Q: The target is a class IV aminotransferase from Calidithermus, possibly a single domain of it: MTRINGEPVGTPLPESLWHGFFVFTTLRLEAGEPLWLPEHLERLRRHARALGIAFPGFGALEREVEHYRRSRAGLLLRLAVAPEGYASSAPKPG

The starting nanobody, numbered sequentially along its chain, is: QVQLVESGGGLVQAGGSLRLSCAASGSTSGINYMGWYRQAPGKQRDFLAVINSGGGTRYADSVKGRFTISRDNAKNTAYLQMNSLKVEDTAVYYCAALQYLYTISEYWGQGTQVTVSS

Backbone model:
Amino acid sequence: MTRINGEPVGTPLPESLWHGFFVFTTLRLEAGEPLWLPEHLERLRRHARALGIAFPGFGALEREVEHYRRSRAGLLLRLAVAPEGYASSAPKPG
Amino acid sequence: QVQLVESGGGLVQAGGSLRLSCAASGSTSGINYMGWYRQAPGKQRDFLAVINSGGGTRYADSVKGRFTISRDNAKNTAYLQMNSLKVEDTAVYYCAALQYLYTISEYWGQGTQVTVSS
């Protein structure tokens, strides 16, 4: 499942949208709880700043994490930030 | 570990040029990005330019057209060519690198002083 700027996408977007400049973090969801979330988001913010990329804000990314908690997504969640926006993805629940 | 060493700073008259270098050493595999920043006394550190491993670049609006970032991947070195320098370009210039392996690690140099006199 992949979302771009808070919206689900019908097909996986080609990774060419993130070619060039992006930062990411991968966090674990254990029993629906995102492990180390504040640390992950702060690192993501620092790395986005290091590339001169606007950070979408903690609230936007926290809402993405909450979406996956409710949907009971897989154990790993990737968050990415690029000049074009932000993205989230998780593997299928298995 | 990665170490970054800046060089090329100094005193230059307004309208002049300087070329900064930033050499990365240590465990340098996976350095996907190198960038330049500056900090004037009493101000926040400002982004100037960043270059990826494929040669793609991004610039702050304040330096577009005057500054050029480049890199030599074989030497793990980034360069900042600064032309048409102005007194307001006076600052400590910092190099940074992002290393992409399992996670992203960031590294900073200690900075080099650039002083532009009128």

A: All structures and binding outcomes here come from computational prediction, not from measurement.

Q: What does Y33V do, in the nanobody's CDR1?

A: It is expected to help. Tyr33 hydrogen-bonds to the target's backbone at Gly20 and Phe22 and lies against Gly20, Phe21 and Leu51. Valine keeps only the contacts with Phe21 and Leu51, which suggests that a compact hydrophobic side chain suits this spot well enough to outweigh the lost bonds. Val33 enters the parent sequence, the best design so far.

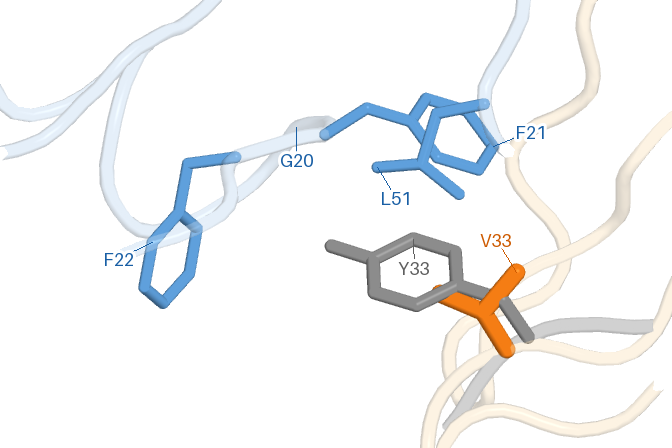
Y33V beside target Gly20, Phe21, Phe22 and Leu51, with the old side chain gray, the new one orange and the target's residues blue. Here and below, any dashes link polar atoms that lie close in one sampled model; the text follows the consensus of the predictions, so the two can differ.

Q: What about Y102D, in CDR3?

A: It is expected to make little difference. Tyrosine and aspartate both merely graze the target's Phe24, so the ring probably contributes little. The parent keeps Tyr102.

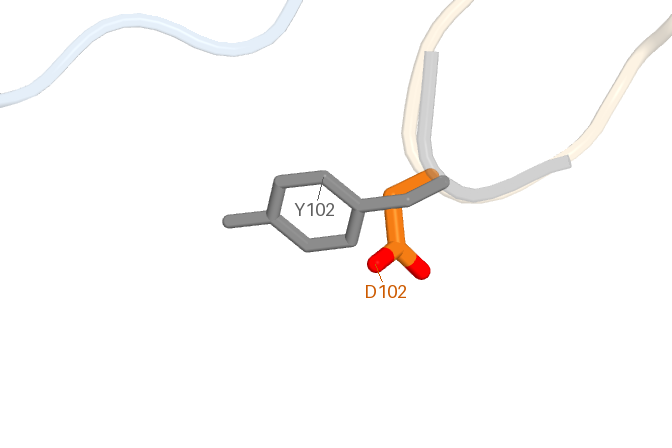
Y102D, with no target residue near enough to draw.

Q: And S105M, in the same loop?

A: This mutation is expected to hurt and is dropped. Neither side chain has a lasting contact with the target. Elsewhere, the binder's Thr103 gains a hydrogen bond to target Arg43, while its Val50 loses touch with target Leu51. Any effect appears indirect, and the contacts leave the cause unclear.

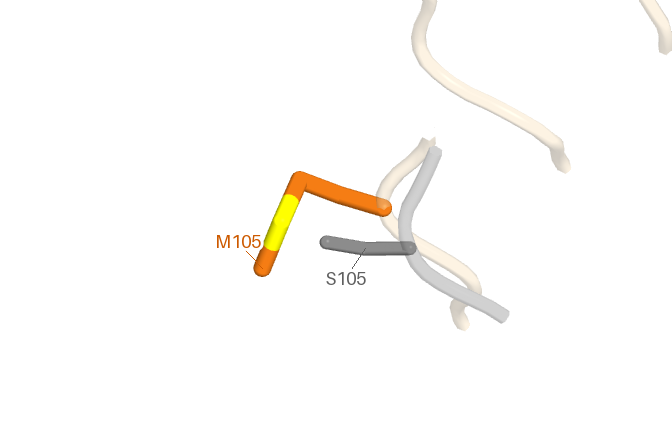
S105M, with no target residue in drawing range.

Q: How does N32K in CDR1 fare together with E106D in CDR3?

A: The pair is expected to help, and both join the parent. Lys32 brushes the target's Phe22, where asparagine had no steady contact. Asp106 keeps glutamate's salt bridge to Arg46 and its contact with His47, both on a target helix, and adds a hydrogen bond to His47. The shorter side chain may position the carboxylate better, though this design cannot divide the credit.

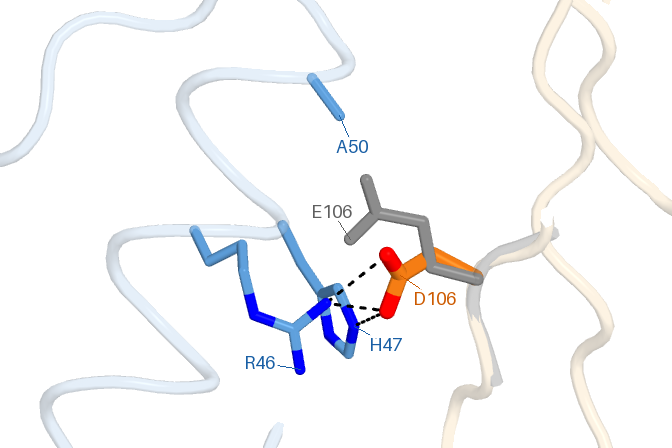
E106D with target Arg46, His47 and Ala50.

Q: What happens with I51Y, in CDR2?

A: It is expected to hurt, so Ile51 stays. Either residue only skims the target's Phe21, but the binder's Arg58 now loses contact with target Pro83. The larger ring may disturb the loop's arrangement.

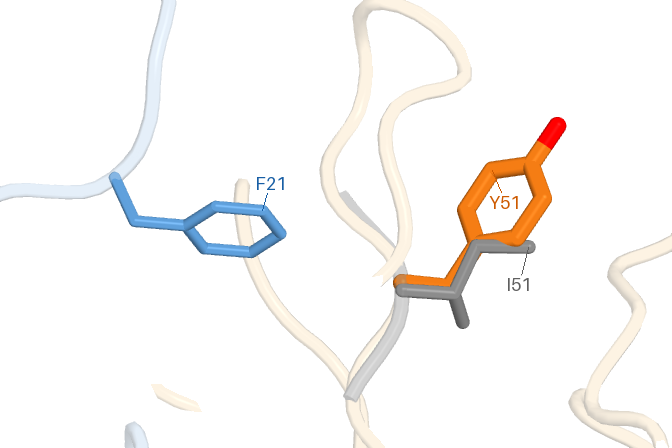
I51Y near target Phe21.

Q: Suppose V33L is combined with G56E in CDR2?

A: That is expected to hurt badly, and both are discarded. In the parent, Val33 rests against the target's Phe21 and Leu51, and Gly56 just reaches Phe21. The variant has no reliably predicted binding position. Glutamate may restrict a turn that needs glycine, or leucine may fit poorly, but simple crowding is doubtful, since the larger tyrosine was accommodated at 33.

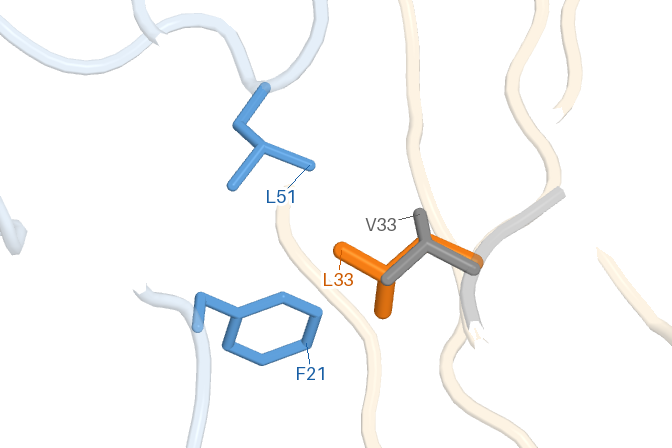
V33L beside target Phe21 and Leu51.

Q: What of V50N with N52D, both in CDR2?

A: They too are expected to hurt greatly and are not kept. Both original residues touch the target's Phe21, and Asn52 hydrogen-bonds to the backbone of target Gly20. The variant cannot be placed with confidence. More polarity and charge beside an aromatic ring could be costly, as could losing asparagine's hydrogen-bond donor, but neither mutation is tested alone.

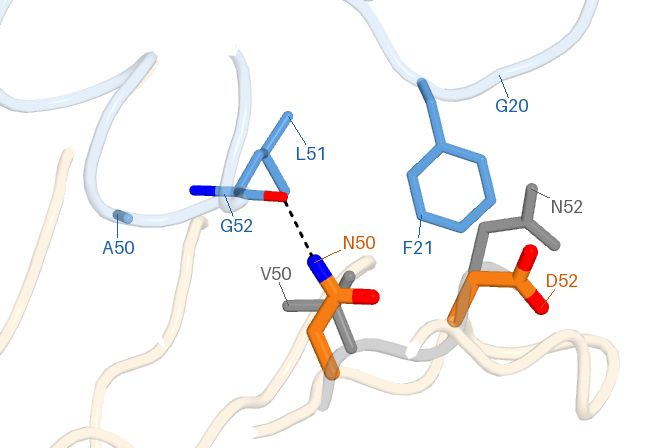
V50N and N52D with target Gly20, Phe21, Ala50, Leu51 and Gly52.

Q: How about T57V, also in CDR2?

A: No real change is expected, and Thr57 remains. These similarly shaped residues both have only a glancing contact with the target's Phe21. The binder's Arg58 again loses target Pro83, so that loss alone seems not to explain the I51Y result.

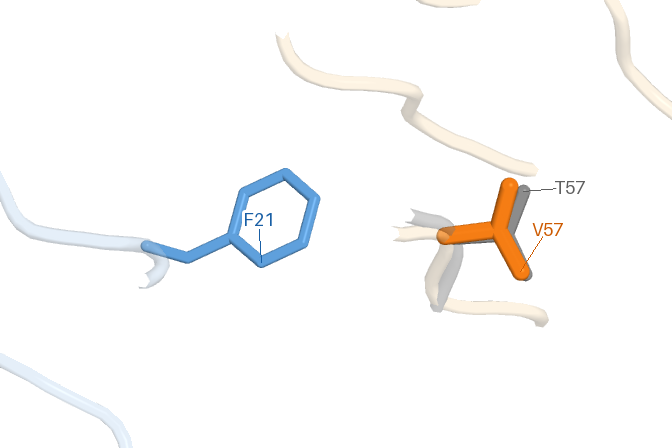
T57V near target Phe21.

Q: What does I104P do in CDR3?

A: It is expected to hurt severely, and the parent is unchanged. Ile104 nestles among the target's Val23, Phe24 and His47, and its backbone hydrogen-bonds to Arg43. With proline, no dependable complex emerges. Proline offers less hydrophobic reach and constrains the backbone, either of which could unseat the loop.

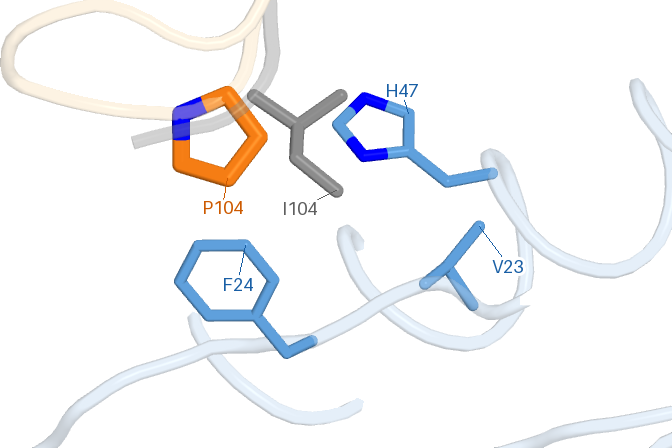
I104P with target Val23, Phe24 and His47.

Q: And V50M together with R58L, in CDR2?

A: This design is expected to hurt heavily and is set aside. The parent's Val50 touches target Phe21, while its Arg58 lies along Phe21 and Pro83 and hydrogen-bonds to the target's backbone at Leu51 and Gly52. The variant's placement is uncertain. Leucine cannot make those side-chain bonds, and methionine may be too long, but their effects are not separated here.

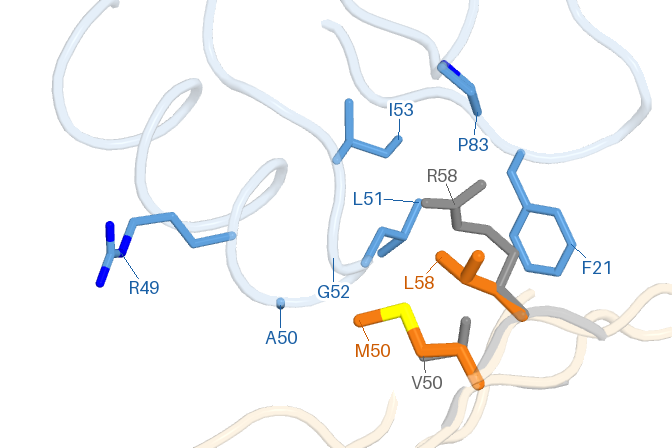
R58L and V50M overlaid on the parent's pose, with target Phe21, Pro83 and the stretch from Arg49 to Ile53.

Q: What comes of Y102K plus D106I, in CDR3?

A: Binding is expected to stay about the same, so neither is adopted. Lys102 grazes the target's Phe24, as tyrosine does. Ile106 gives up the salt bridge to target Arg46 and the hydrogen bond to His47, yet still leans on His47. Hydrophobic contact may compensate, or the lysine may; either way, the salt bridge looks dispensable.

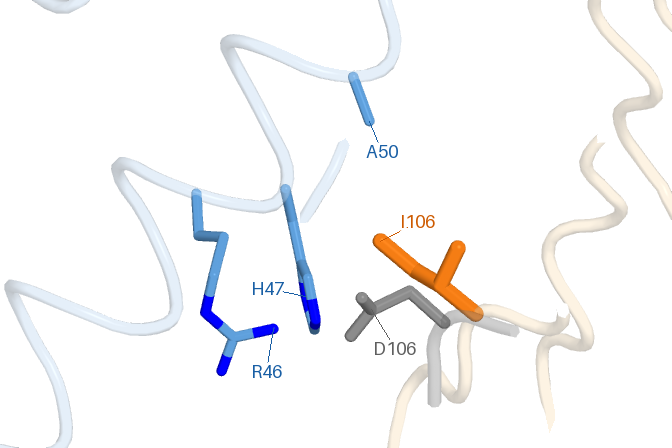
D106I with target Arg46, His47 and Ala50.

Q: What about L98T, in the same loop?

A: It is expected to hurt a great deal, so it is left out. Leu98 meets the target's Leu51, whereas the threonine variant has no trustworthy pose. A smaller, more polar residue probably leaves this hydrophobic surface poorly covered.

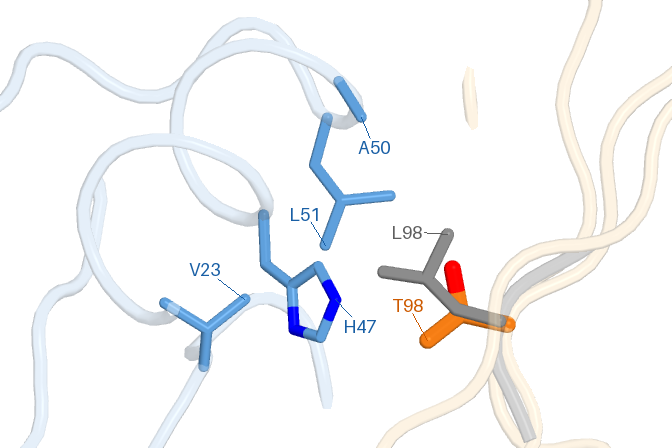
L98T with target Val23, His47, Ala50 and Leu51.

Q: And D106E, which restores the starting residue?

A: It is expected to hurt, and Asp106 stays. Glutamate retains the salt bridge to target Arg46 and the contact with His47, but loses the hydrogen bond to His47. With Lys32 held constant, this shows that aspartate is favored in its own right. Given the isoleucine design, fit against His47 may matter more than charge.

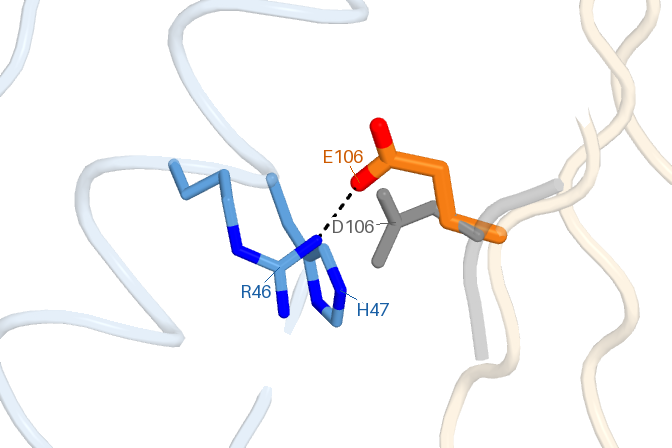
D106E with target Arg46 and His47.

Q: How does Y100W fare, in CDR3?

A: It is expected to hurt sharply and is not carried forward. Tyr100 lies against the target's Phe22 and hydrogen-bonds to its backbone. Tryptophan yields no credible bound arrangement, perhaps because it is bulkier and lacks tyrosine's hydroxyl.

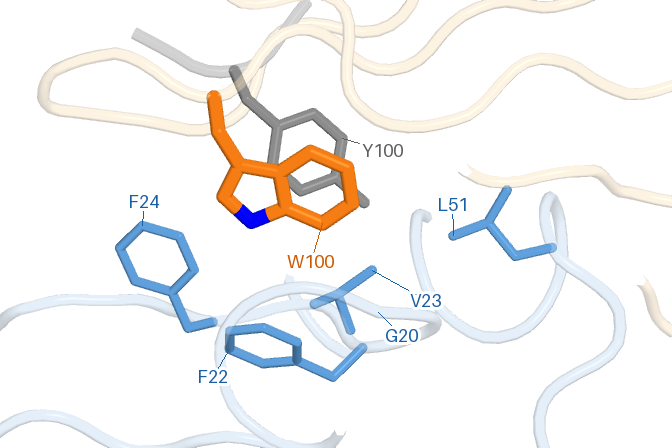
Y100W with target Gly20, Phe22, Val23, Phe24 and Leu51.

Q: What does L98F do?

A: This one is expected to help, and Phe98 joins the parent. Where leucine reaches only the target's Leu51, phenylalanine spans His47, Ala50 and Leu51. Together with the threonine result, this suggests that the helix face rewards broad hydrophobic coverage.

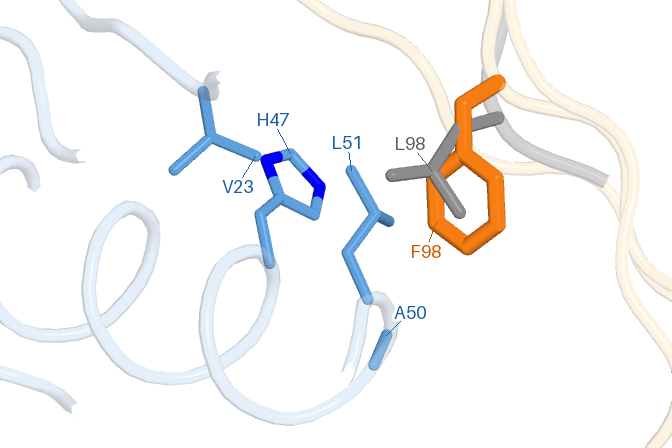
L98F with target Val23, His47, Ala50 and Leu51.

Q: What if F98L is paired with Y102G?

A: The combination is expected to hurt, and neither is kept. Leu98 loses the target's His47 and Ala50, although the binder's Val50 regains target Leu51. Gly102, like tyrosine, is only marginally in touch with target Phe24. Losing Phe98 could account for the result, given the previous design, but a more flexible loop may contribute.

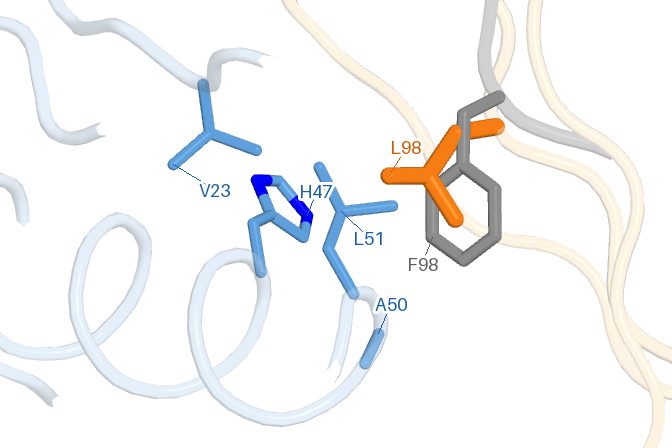
F98L with target Val23, His47, Ala50 and Leu51.

Q: And R58L by itself?

A: It is expected to hurt, so Arg58 remains. Leucine still touches the target's Phe21, but loses Pro83 and the hydrogen bonds to the backbone of Leu51 and Gly52. The binder's Phe98 also slips from target His47. Arginine's reach and hydrogen bonding therefore seem useful. The setback is smaller than with V50M included, although that design also lacked Phe98.

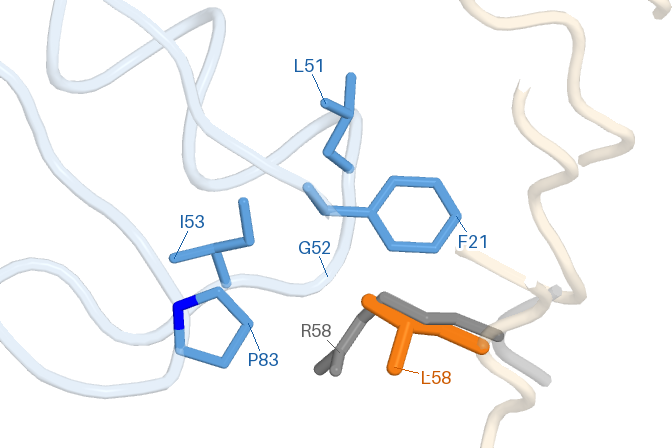
R58L with target Phe21, Leu51, Gly52, Ile53 and Pro83.

Q: Which design is best overall?

A: The one carrying N32K, Y33V, L98F and E106D. It has a confidently modelled interface and is predicted to bind far better than the start: QVQLVESGGGLVQAGGSLRLSCAASGSTSGIKVMGWYRQAPGKQRDFLAVINSGGGTRYADSVKGRFTISRDNAKNTAYLQMNSLKVEDTAVYYCAAFQYLYTISDYWGQGTQVTVSS

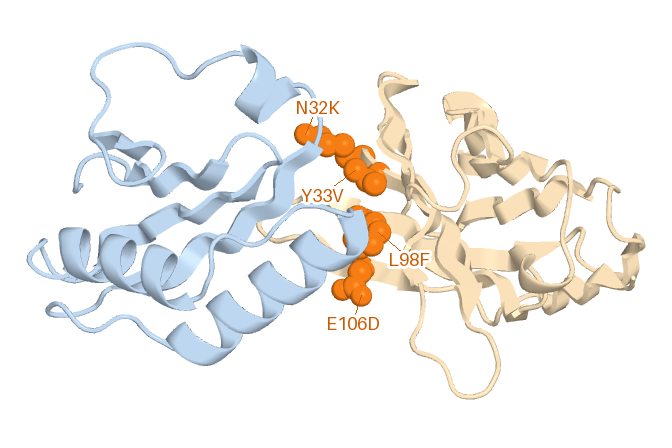
The final complex, with the target pale blue, the binder pale orange and the side chains that differ from the start as orange spheres.

Q: What does this target want from a binder?

A: The predictions favor hydrophobic coverage of the target's Phe21 to Phe24 strand and its helix around His47 and Leu51, supported by hydrogen bonds to its backbone.

On the binder, that means a compact valine at 33, a broad phenylalanine at 98 and a hydrophobic isoleucine at 104. Tyr100 and Arg58 combine surface contact with bonds to the target's backbone. Aspartate beats glutamate at 106, though an acid may not be essential, and position 102 appears tolerant. Val50 and Asn52 cover target Phe21 and seem worth keeping, though they were changed only in pairs. The framework's Tyr37 and Phe47 contact the target from Ala50 to Gly52 but are untested.

The predictions most strongly disfavor threonine at 98, tryptophan at 100, proline at 104, and the pairs V33L with G56E, V50N with N52D, and V50M with R58L. They also disfavor leucine at 58 alone, and added bulk at 51 or 105, even though those two positions hardly meet the target.